Target, the PRC barrel domain of ribosome maturation factor RimM from Prochlorococcus marinus: KDEYHYHDLIGLEARRGPSKALIGYVTDLIKGGNDLLEIELVEGKKVLVPFVKEIVPEIEIKEKWLLINPPPGL

Starting antibody Fv: VH: QVQLQESGPGLVKPSQTLSLTCSFSGFSLSTSPGQHGWIRQPSGKGLEWLAYIVGRRTTYYNPSLKSRLTISKDTSKNQVSLKITSVTAADTAVYFCARLQGDEDDYWGQGTLVTVSS VL: DIQMTQSTSSLSASVGDRVTITCRASQRINDYLAWYQQKPGKAVKLLIYYADNLQSGVPSRFSGSGSGTDYTLTISSLQQEDFATYFCQQNYNKYLTFGQGTKLEIK

Backbone model:
């Protein structure tokens, strides 16, 4: 099963778009009924995104980044 | 090649604040993802994790020491720093900075001794 | 928190011996375990990460094994330079903890 532990994810770069531009860093995985990634954006604000394939389509543990595909408006 | 250098006061009086700095060379901290933090070792004793910082401001602390610890990261100076308030003789230890991600890219500094004494 | 127990604090062995050092977690840690080597006056050296992955530059005589709560570090043929203290460390949760260490003394 594709299960990620938060120590695999904390510290990864969060990137967006075809350019894979850095938007922030993964700072937590919040387990619950719906798992959420906590991301500290480069400007300092924290956001929570659903940890699902539609929103996080690509995770590259060895290269230390993951791709965020957020819905419109973030 | 990445190198970490701890810098500290050597000697601190009881009740004062201990300030430590970890300087990176050979790599930019602003482009080095991961968890960076501090571990200490009192003479003849085991290792005790103190704190790590993720991104620019997200911090995690050892719960037994949390009220006395502050970790920060200054990417413009390429440094990670730790403060420990209200020190006692129990804070005498070698202090290490390290990357603590749990993967093959982790590394530790050489350590710096801090003695708390009157 | 997760307590890490190394039941043997000191171990004596001869060059050429096979040595095992054990580590037990207070709960299942799903292989989120590292082994470190510490020699006096030297930086702490990562030997094994994620329970059984050998770090680059570490001699192949070192290996890690175990699962769940019980983990071992094995040195298949002890060398003079292996005199050191060995620590296990878990990173299963956000709060990192270390075993108390096992000092390996060479006869």
């Amino acid at each position: 099963k594709d299960e990620y532990h938060y120590h695999d994810l904390i510290g990864l770069e969060a990137r967006r778009g075809p350019s894979k531009a850095l938007i922030g860093y993964v700072t937590d995985l919040i387990k619950g009924g719906n798992d959420l990634l906590e991301i500290e954006l480069v400007e300092g604000k924290k956001v929570l995104v659903p940890f699902v394939k539609e929103i996080v389509p690509e995770i590259e543990i060895k290269e230390k980044w993951l791709l965020i595909n957020p819905p419109p408006g973030l | 090649q990445v190198q970490l250098q701890e810098s500290g006061p050597g000697l601190v009086k009881p009740s004062q604040t201990l300030s430590l700095t970890c300087s990176f060379s050979g790599f930019s901290l602003s482009t080095s993802p991961g968890q960076h933090g501090w571990i200490r070792q009192p003479s003849g004793k085991g290792l005790e994790w103190l704190a790590y910082i993720v991104g620019r401001r997200t911090t995690y602390y050892n719960p037994s020491l949390k009220s006395r610890l502050t970790i920060s990261k200054d990417t413009s100076k390429n440094q990670v720093s730790l403060k420990i308030t209200s020190v006692t003789a129990a804070d005498t230890a070698v202090y290490f900075c390290a990357r603590l991600q749990g993967d093959e890219d982790d590394y530790w500094g050489q350590g710096t001794l801090v003695t708390v004494s009157s | 928190d997760i307590q890490m127990t190394q039941s043997t604090s000191s171990l004596s062995a001869s060059v050429g011996d096979r040595v095992t050092i054990t580590c037990r977690a207070s709960q299942r840690i799903n292989d989120y375990l590292a082994w470190y080597q510490q020699k006096p006056g030297k930086a702490v050296k990562l030997l094994i990460y994620y329970a059984d992955n050998l770090q680059s530059g570490v001699p192949s005589r070192f290996s890690g094994s175990g699962s769940g709560t019980d983990y071992t570090l094995t040195i298949s043929s002890l060398q003079q330079e292996d005199f050191a203290t060995y620590f296990c460390q878990q990173n299963y949760n956000k709060y990192l903890t270390f075993g108390q260490g096992t000092k390996l003394e060479i006869k």

Heavy- and light-chain residues carry the prefixes H: and L:, and target residues carry none. Numbering is sequential along each chain, not by an antibody scheme. All structures and outcomes are computed predictions, untested by experiment.

At the starting site, CDR-H2 lies against Ile10, Thr27, Glu40 and Lys46, and CDR-H1 reaches Ile10, Gly11 and Tyr25. Aspartates in CDR-H3 pair with Lys64, while the light chain meets His5 through Asp8, and Asp28.

H:R56K changes a CDR-H2 arginine whose backbone hydrogen-bonds to Glu40. The mutant is predicted to match the parent (the best design so far), which is kept. Lysine retains that bond and adds one to the Val42 backbone, apparently a conservative exchange.

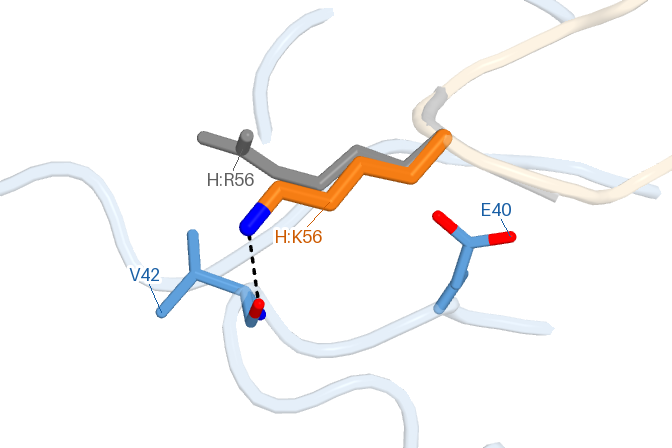
H:R56K beside Glu40 and Val42, with the old side chain gray, the new one orange and target residues blue. These views use one predicted model apiece and draw its polar contacts as dashes; the discussion ignores those that don't recur across predictions.

H:T58Y replaces a CDR-H2 threonine that rests against Thr27 and Lys46 and hydrogen-bonds to Glu40 and Lys46. Built from the parent, this mutant is predicted to be a far weaker binder and is dropped. It cannot be placed reliably, but the ring is plausibly too large for the threonine's niche.

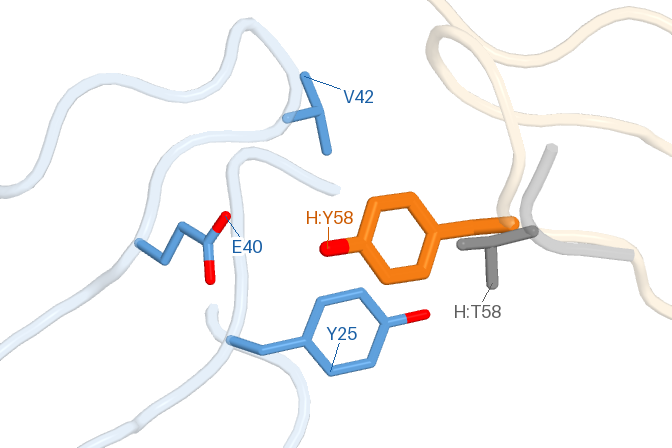
H:T58Y near Tyr25, Glu40 and Val42, with the old binder laid onto the new pose.

H:R56P/H:Q101G/L:Y32H alters residues bonded to Glu40, the Ile10 backbone and Asp8, respectively. The mutant shows essentially unchanged predicted binding and is not retained. Proline meets Tyr25, glycine makes little contact, and histidine touches His5 and bonds to the Tyr6 backbone. Lost CDR-H2 backbone bonds to Glu40 may offset any gain.

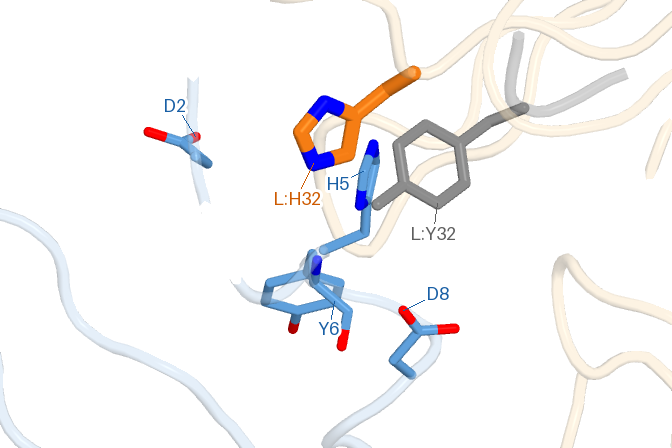
L:Y32H with Asp2, His5, Tyr6 and Asp8.

L:Y32H alone replaces the CDR-L1 tyrosine that lies against His5 and bonds to Asp8. Under this substitution, the modelled interface becomes slightly stronger, and the mutant is the new parent. Histidine both touches His5 and hydrogen-bonds to it, which may suit this polar patch.

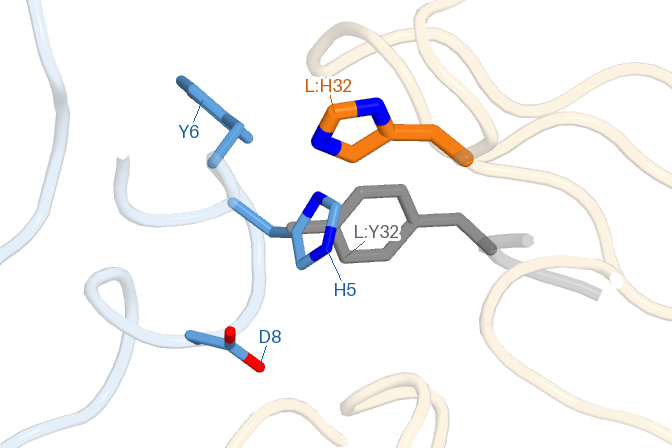
L:Y32H with His5, Tyr6 and Asp8.

H:R56L/L:H32D/L:N91Y changes the arginine at Glu40 and Val42, the histidine at His5 and a CDR-L3 asparagine against His7. Once these are in place, the Fv is predicted to bind more tightly, and all are carried forward. Leucine lies on Tyr25 and Val42, aspartate keeps the His5 bond, and tyrosine stays against His7. Leucine's nonpolar contact may help, though its share is not isolated.

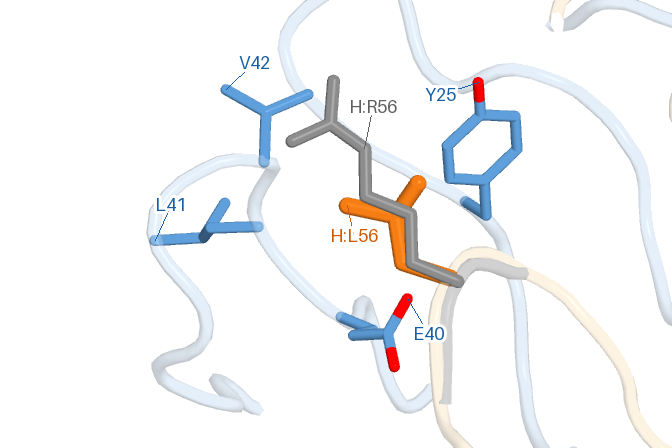
H:R56L with Tyr25, Glu40, Leu41 and Val42.

H:S30A/H:Q101L replaces a CDR-H1 serine grazing Tyr25 and a CDR-H3 glutamine now only brushing His7 and Lys64. The mutant is predicted to outperform the parent and succeeds it. Both new residues remain marginal, so their contacts do not explain the gain, although a salt bridge appears between H:Glu104 and Lys62.

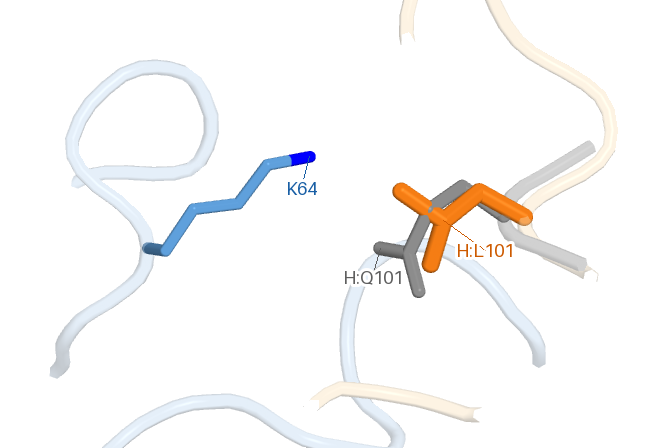
H:Q101L near Lys64.

H:R57W/H:D103Y/L:N30T changes an arginine whose backbone bonds to Glu40, an aspartate paired with Lys64 and an asparagine skimming Glu3 and His5. This mutant is computed to be neither stronger nor weaker, and the parent stays. Tryptophan spreads over Glu40 and Gly44 through Lys46, tyrosine meets Asp8, and threonine remains peripheral. The added packing may merely compensate for the lost salt bridge.

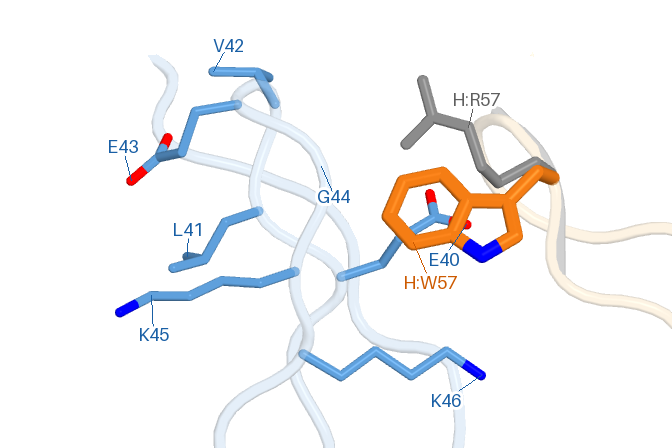
H:R57W with Glu40 through Lys46.

H:P33M replaces a CDR-H1 proline resting on Tyr25. The mutant shows about the same predicted binding and is set aside. Methionine also rests on Tyr25, perhaps serving equally well, even though the salt bridges of H:Asp103 and H:Glu104 disappear.

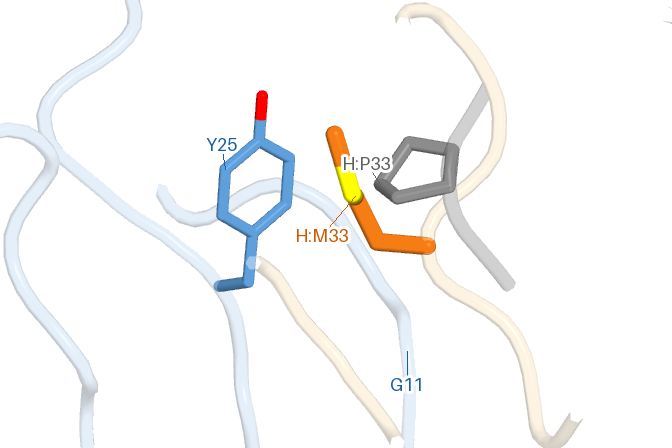
H:P33M with Gly11 and Tyr25.

H:T31N alters a CDR-H1 threonine that scarcely reaches Glu13. Under this substitution, the modelled interface is about as strong as before, so the parent remains. Asparagine is equally peripheral, which probably explains the indifference.

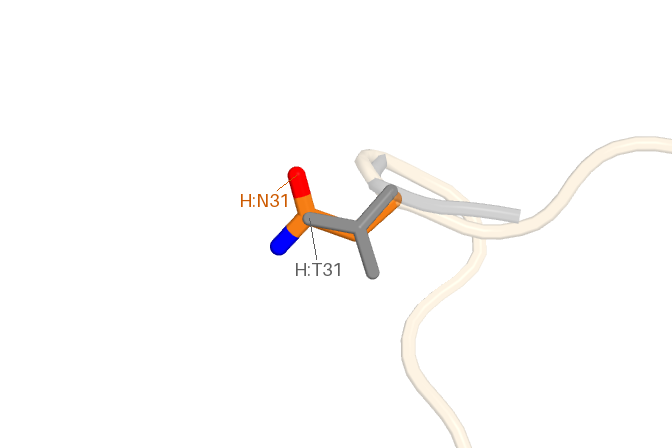
H:T31N, with no target residue close enough to be drawn.

L:D32L replaces the aspartate hydrogen-bonded to His5. Once it is made, the Fv is expected to bind far more loosely, and the mutant is discarded. Leucine touches His5 and His7 but offers no polar group, and H:Gln35 loses its bonds to His7 and the Ile10 backbone. Tyrosine, histidine and aspartate can all hydrogen-bond here, suggesting that this ability matters.

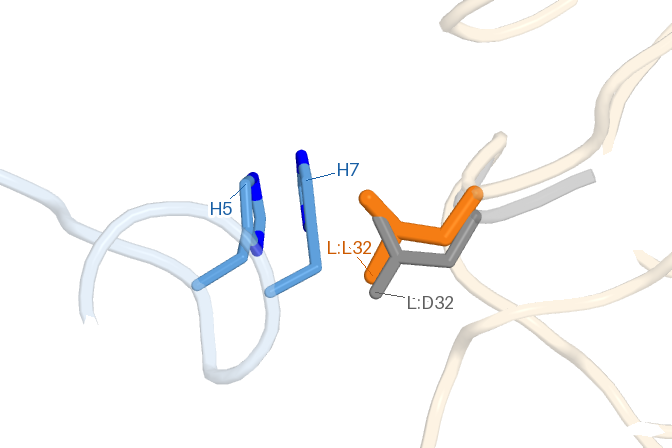
L:D32L with His5 and His7.

H:T31N/H:T58S/H:L101N changes two marginal residues and the threonine set among Thr27, Glu40 and Lys46. The parent is predicted to be the better binder and is kept. Both asparagines stay marginal, while serine preserves the hydrogen bonds but no longer packs against Lys46. The missing methyl group is a plausible cause, though H:L101N may contribute.

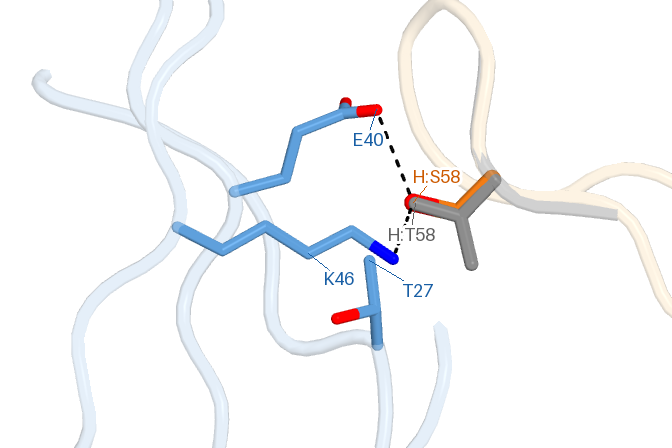
H:T58S with Thr27, Glu40 and Lys46.

L:Y91N returns the tyrosine against His7 to the starting residue. This mutant is predicted to be neither stronger nor weaker, and tyrosine is retained. Asparagine also contacts His7, suggesting that the earlier gain owed more to H:R56L, L:H32D or both.

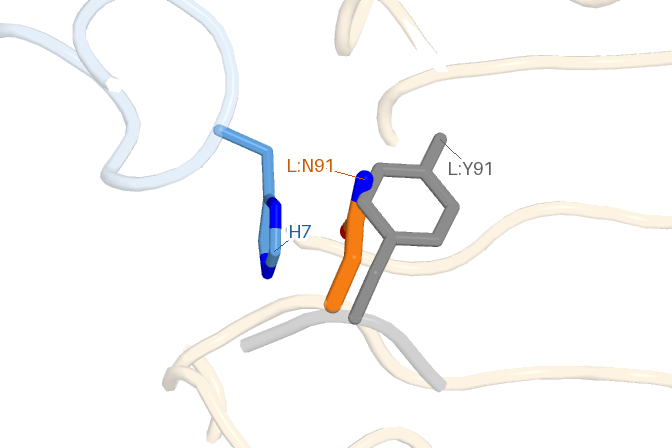
L:Y91N beside His7.

H:Q35I/H:V54I/H:T58S replaces a CDR-H1 glutamine bonded to His7 and the Ile10 backbone, a CDR-H2 valine against Ile10 and Thr27, and the threonine at Glu40 and Lys46. The mutant shows greatly reduced predicted binding and is dropped. H:Ile35 keeps only the packing against Ile10, H:Ile54 keeps the valine's partners, and serine again loses packing with Lys46. These losses may compound, but no substitution is isolated.

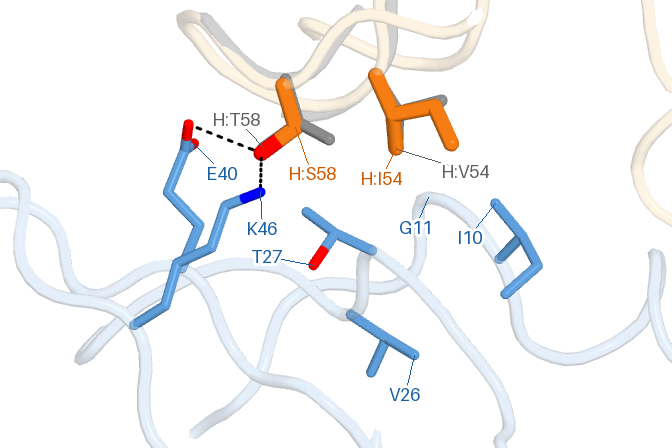
H:T58S and H:V54I with Ile10, Thr27, Glu40 and Lys46.

H:Q35P/L:D32H changes the same glutamine and the aspartate bonded to His5. Under this pair, the modelled interface becomes weaker, and the parent stands. Proline hardly reaches His7 or Ile10, while histidine touches His5 and bonds to Asp8. Histidine was tolerated earlier, so losing the glutamine seems the likelier cause.

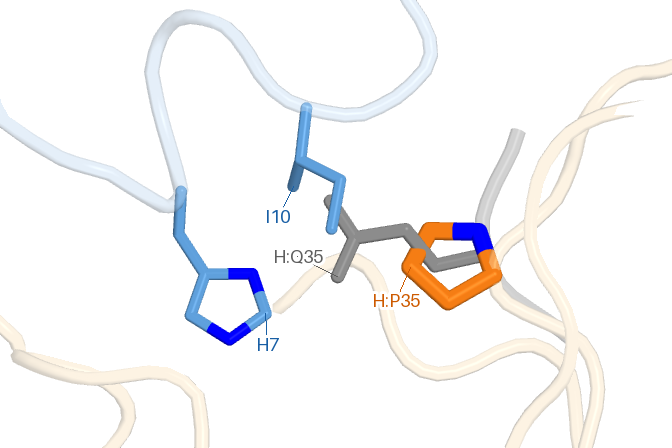
H:Q35P with His7 and Ile10.

H:R57L replaces the CDR-H2 arginine that holds Glu40 through its backbone. With leucine in place, the Fv is expected to bind as before, and the parent is kept. The bond persists, presumably because it needs no particular side chain.

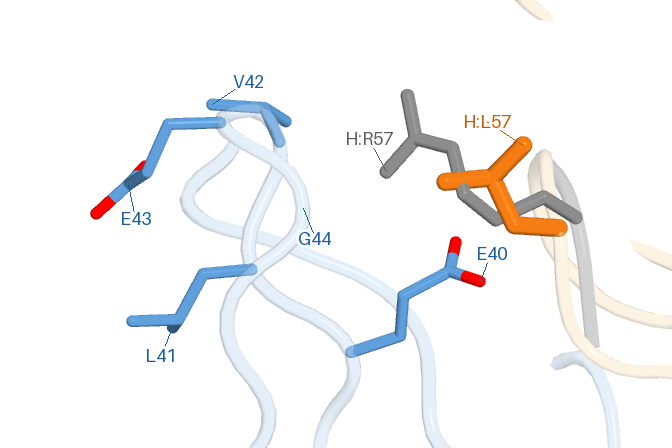
H:R57L with Glu40 through Gly44.

H:L101E puts an acid in place of the leucine brushing His7 and Lys64. The mutant is predicted to match the parent and is not taken forward. Glutamate forms no salt bridge with Lys64 and probably sits too far out to matter.

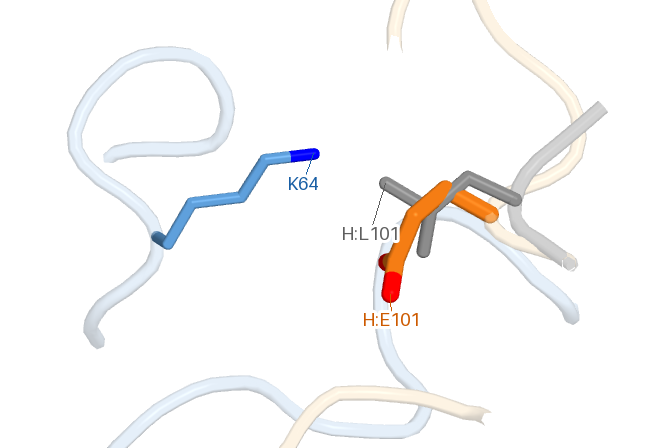
H:L101E near Lys64.

H:Q35I/L:D32Y replaces the glutamine at His7 and Ile10 and the aspartate at His5. This mutant is computed to be the weaker binder and is set aside. Isoleucine touches Ile10 without hydrogen bonds, tyrosine bonds to Asp8 instead of His5, and H:Tyr52 loses contact with His7. Either substitution could contribute, though every mutant lacking H:Gln35 fares worse.

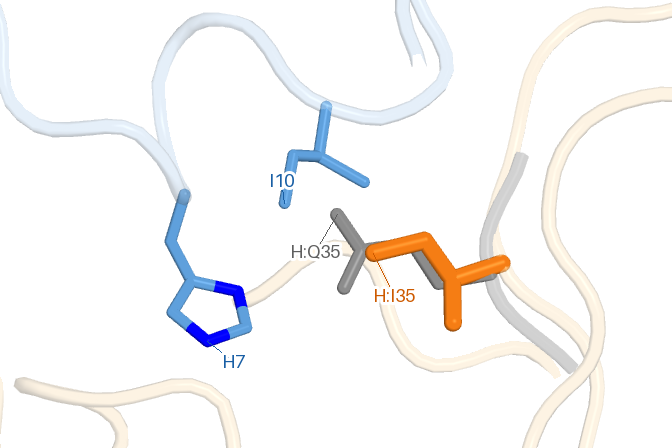
H:Q35I with His7 and Ile10.

H:L56Y enlarges the leucine lying on Tyr25 and Val42. Under this substitution, the predicted interface is neither stronger nor weaker, and leucine stays. Tyrosine also packs against Glu40 and Leu41, but H:Gln35, H:Val54 and H:Thr58 give up interactions, possibly cancelling the benefit.

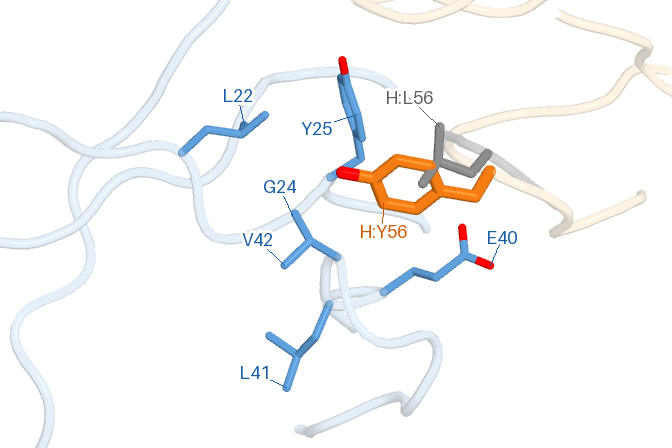
H:L56Y with Tyr25, Glu40, Leu41 and Val42.

The best design overall carries H:S30A/H:R56L/H:Q101L/L:Y32D/L:N91Y. It is predicted to bind far better than the starting Fv, with moderate confidence in its modelled interface.

Final Fv: VH: QVQLQESGPGLVKPSQTLSLTCSFSGFSLATSPGQHGWIRQPSGKGLEWLAYIVGLRTTYYNPSLKSRLTISKDTSKNQVSLKITSVTAADTAVYFCARLLGDEDDYWGQGTLVTVSS VL: DIQMTQSTSSLSASVGDRVTITCRASQRINDDLAWYQQKPGKAVKLLIYYADNLQSGVPSRFSGSGSGTDYTLTISSLQQEDFATYFCQQYYNKYLTFGQGTKLEIK

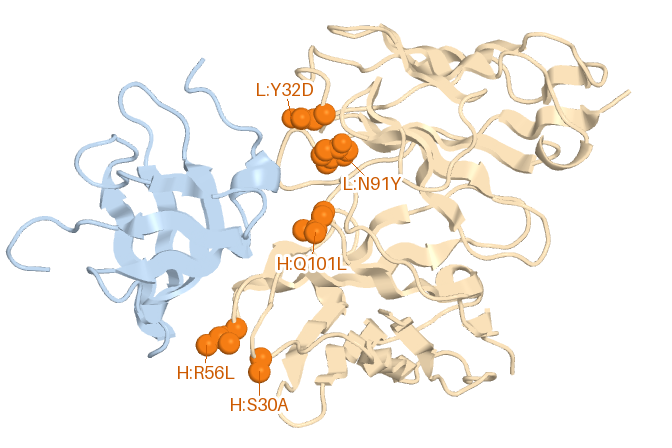
The final complex, with the target pale blue, the binder pale orange and side chains that differ from the start as orange spheres.

Against this target, the predictions favor polar partners for the stretch from His5 to Ile10. At L:32 this means a hydrogen-bonding residue, such as aspartate or histidine, facing His5. At H:35 it means glutamine, bonded to His7 and the Ile10 backbone, although that evidence comes only from combined substitutions. In CDR-H2, they favor threonine at H:58, fitted among Thr27, Glu40 and Lys46, with leucine or tyrosine at H:56 covering Tyr25 and Val42. The best design also keeps backbone bonds to Glu40 and presents the acidic H:103 to H:105 to Lys62 and Lys64, though not every salt bridge appears essential.

Positions H:31, H:33, H:57, H:101 and L:91 tolerate the single substitutions tried, and extra packing alone brings no reliable gain. The predictions argue against a bulky ring at H:58, more tentatively against serine there, and against nonpolar replacements at L:32 or H:35.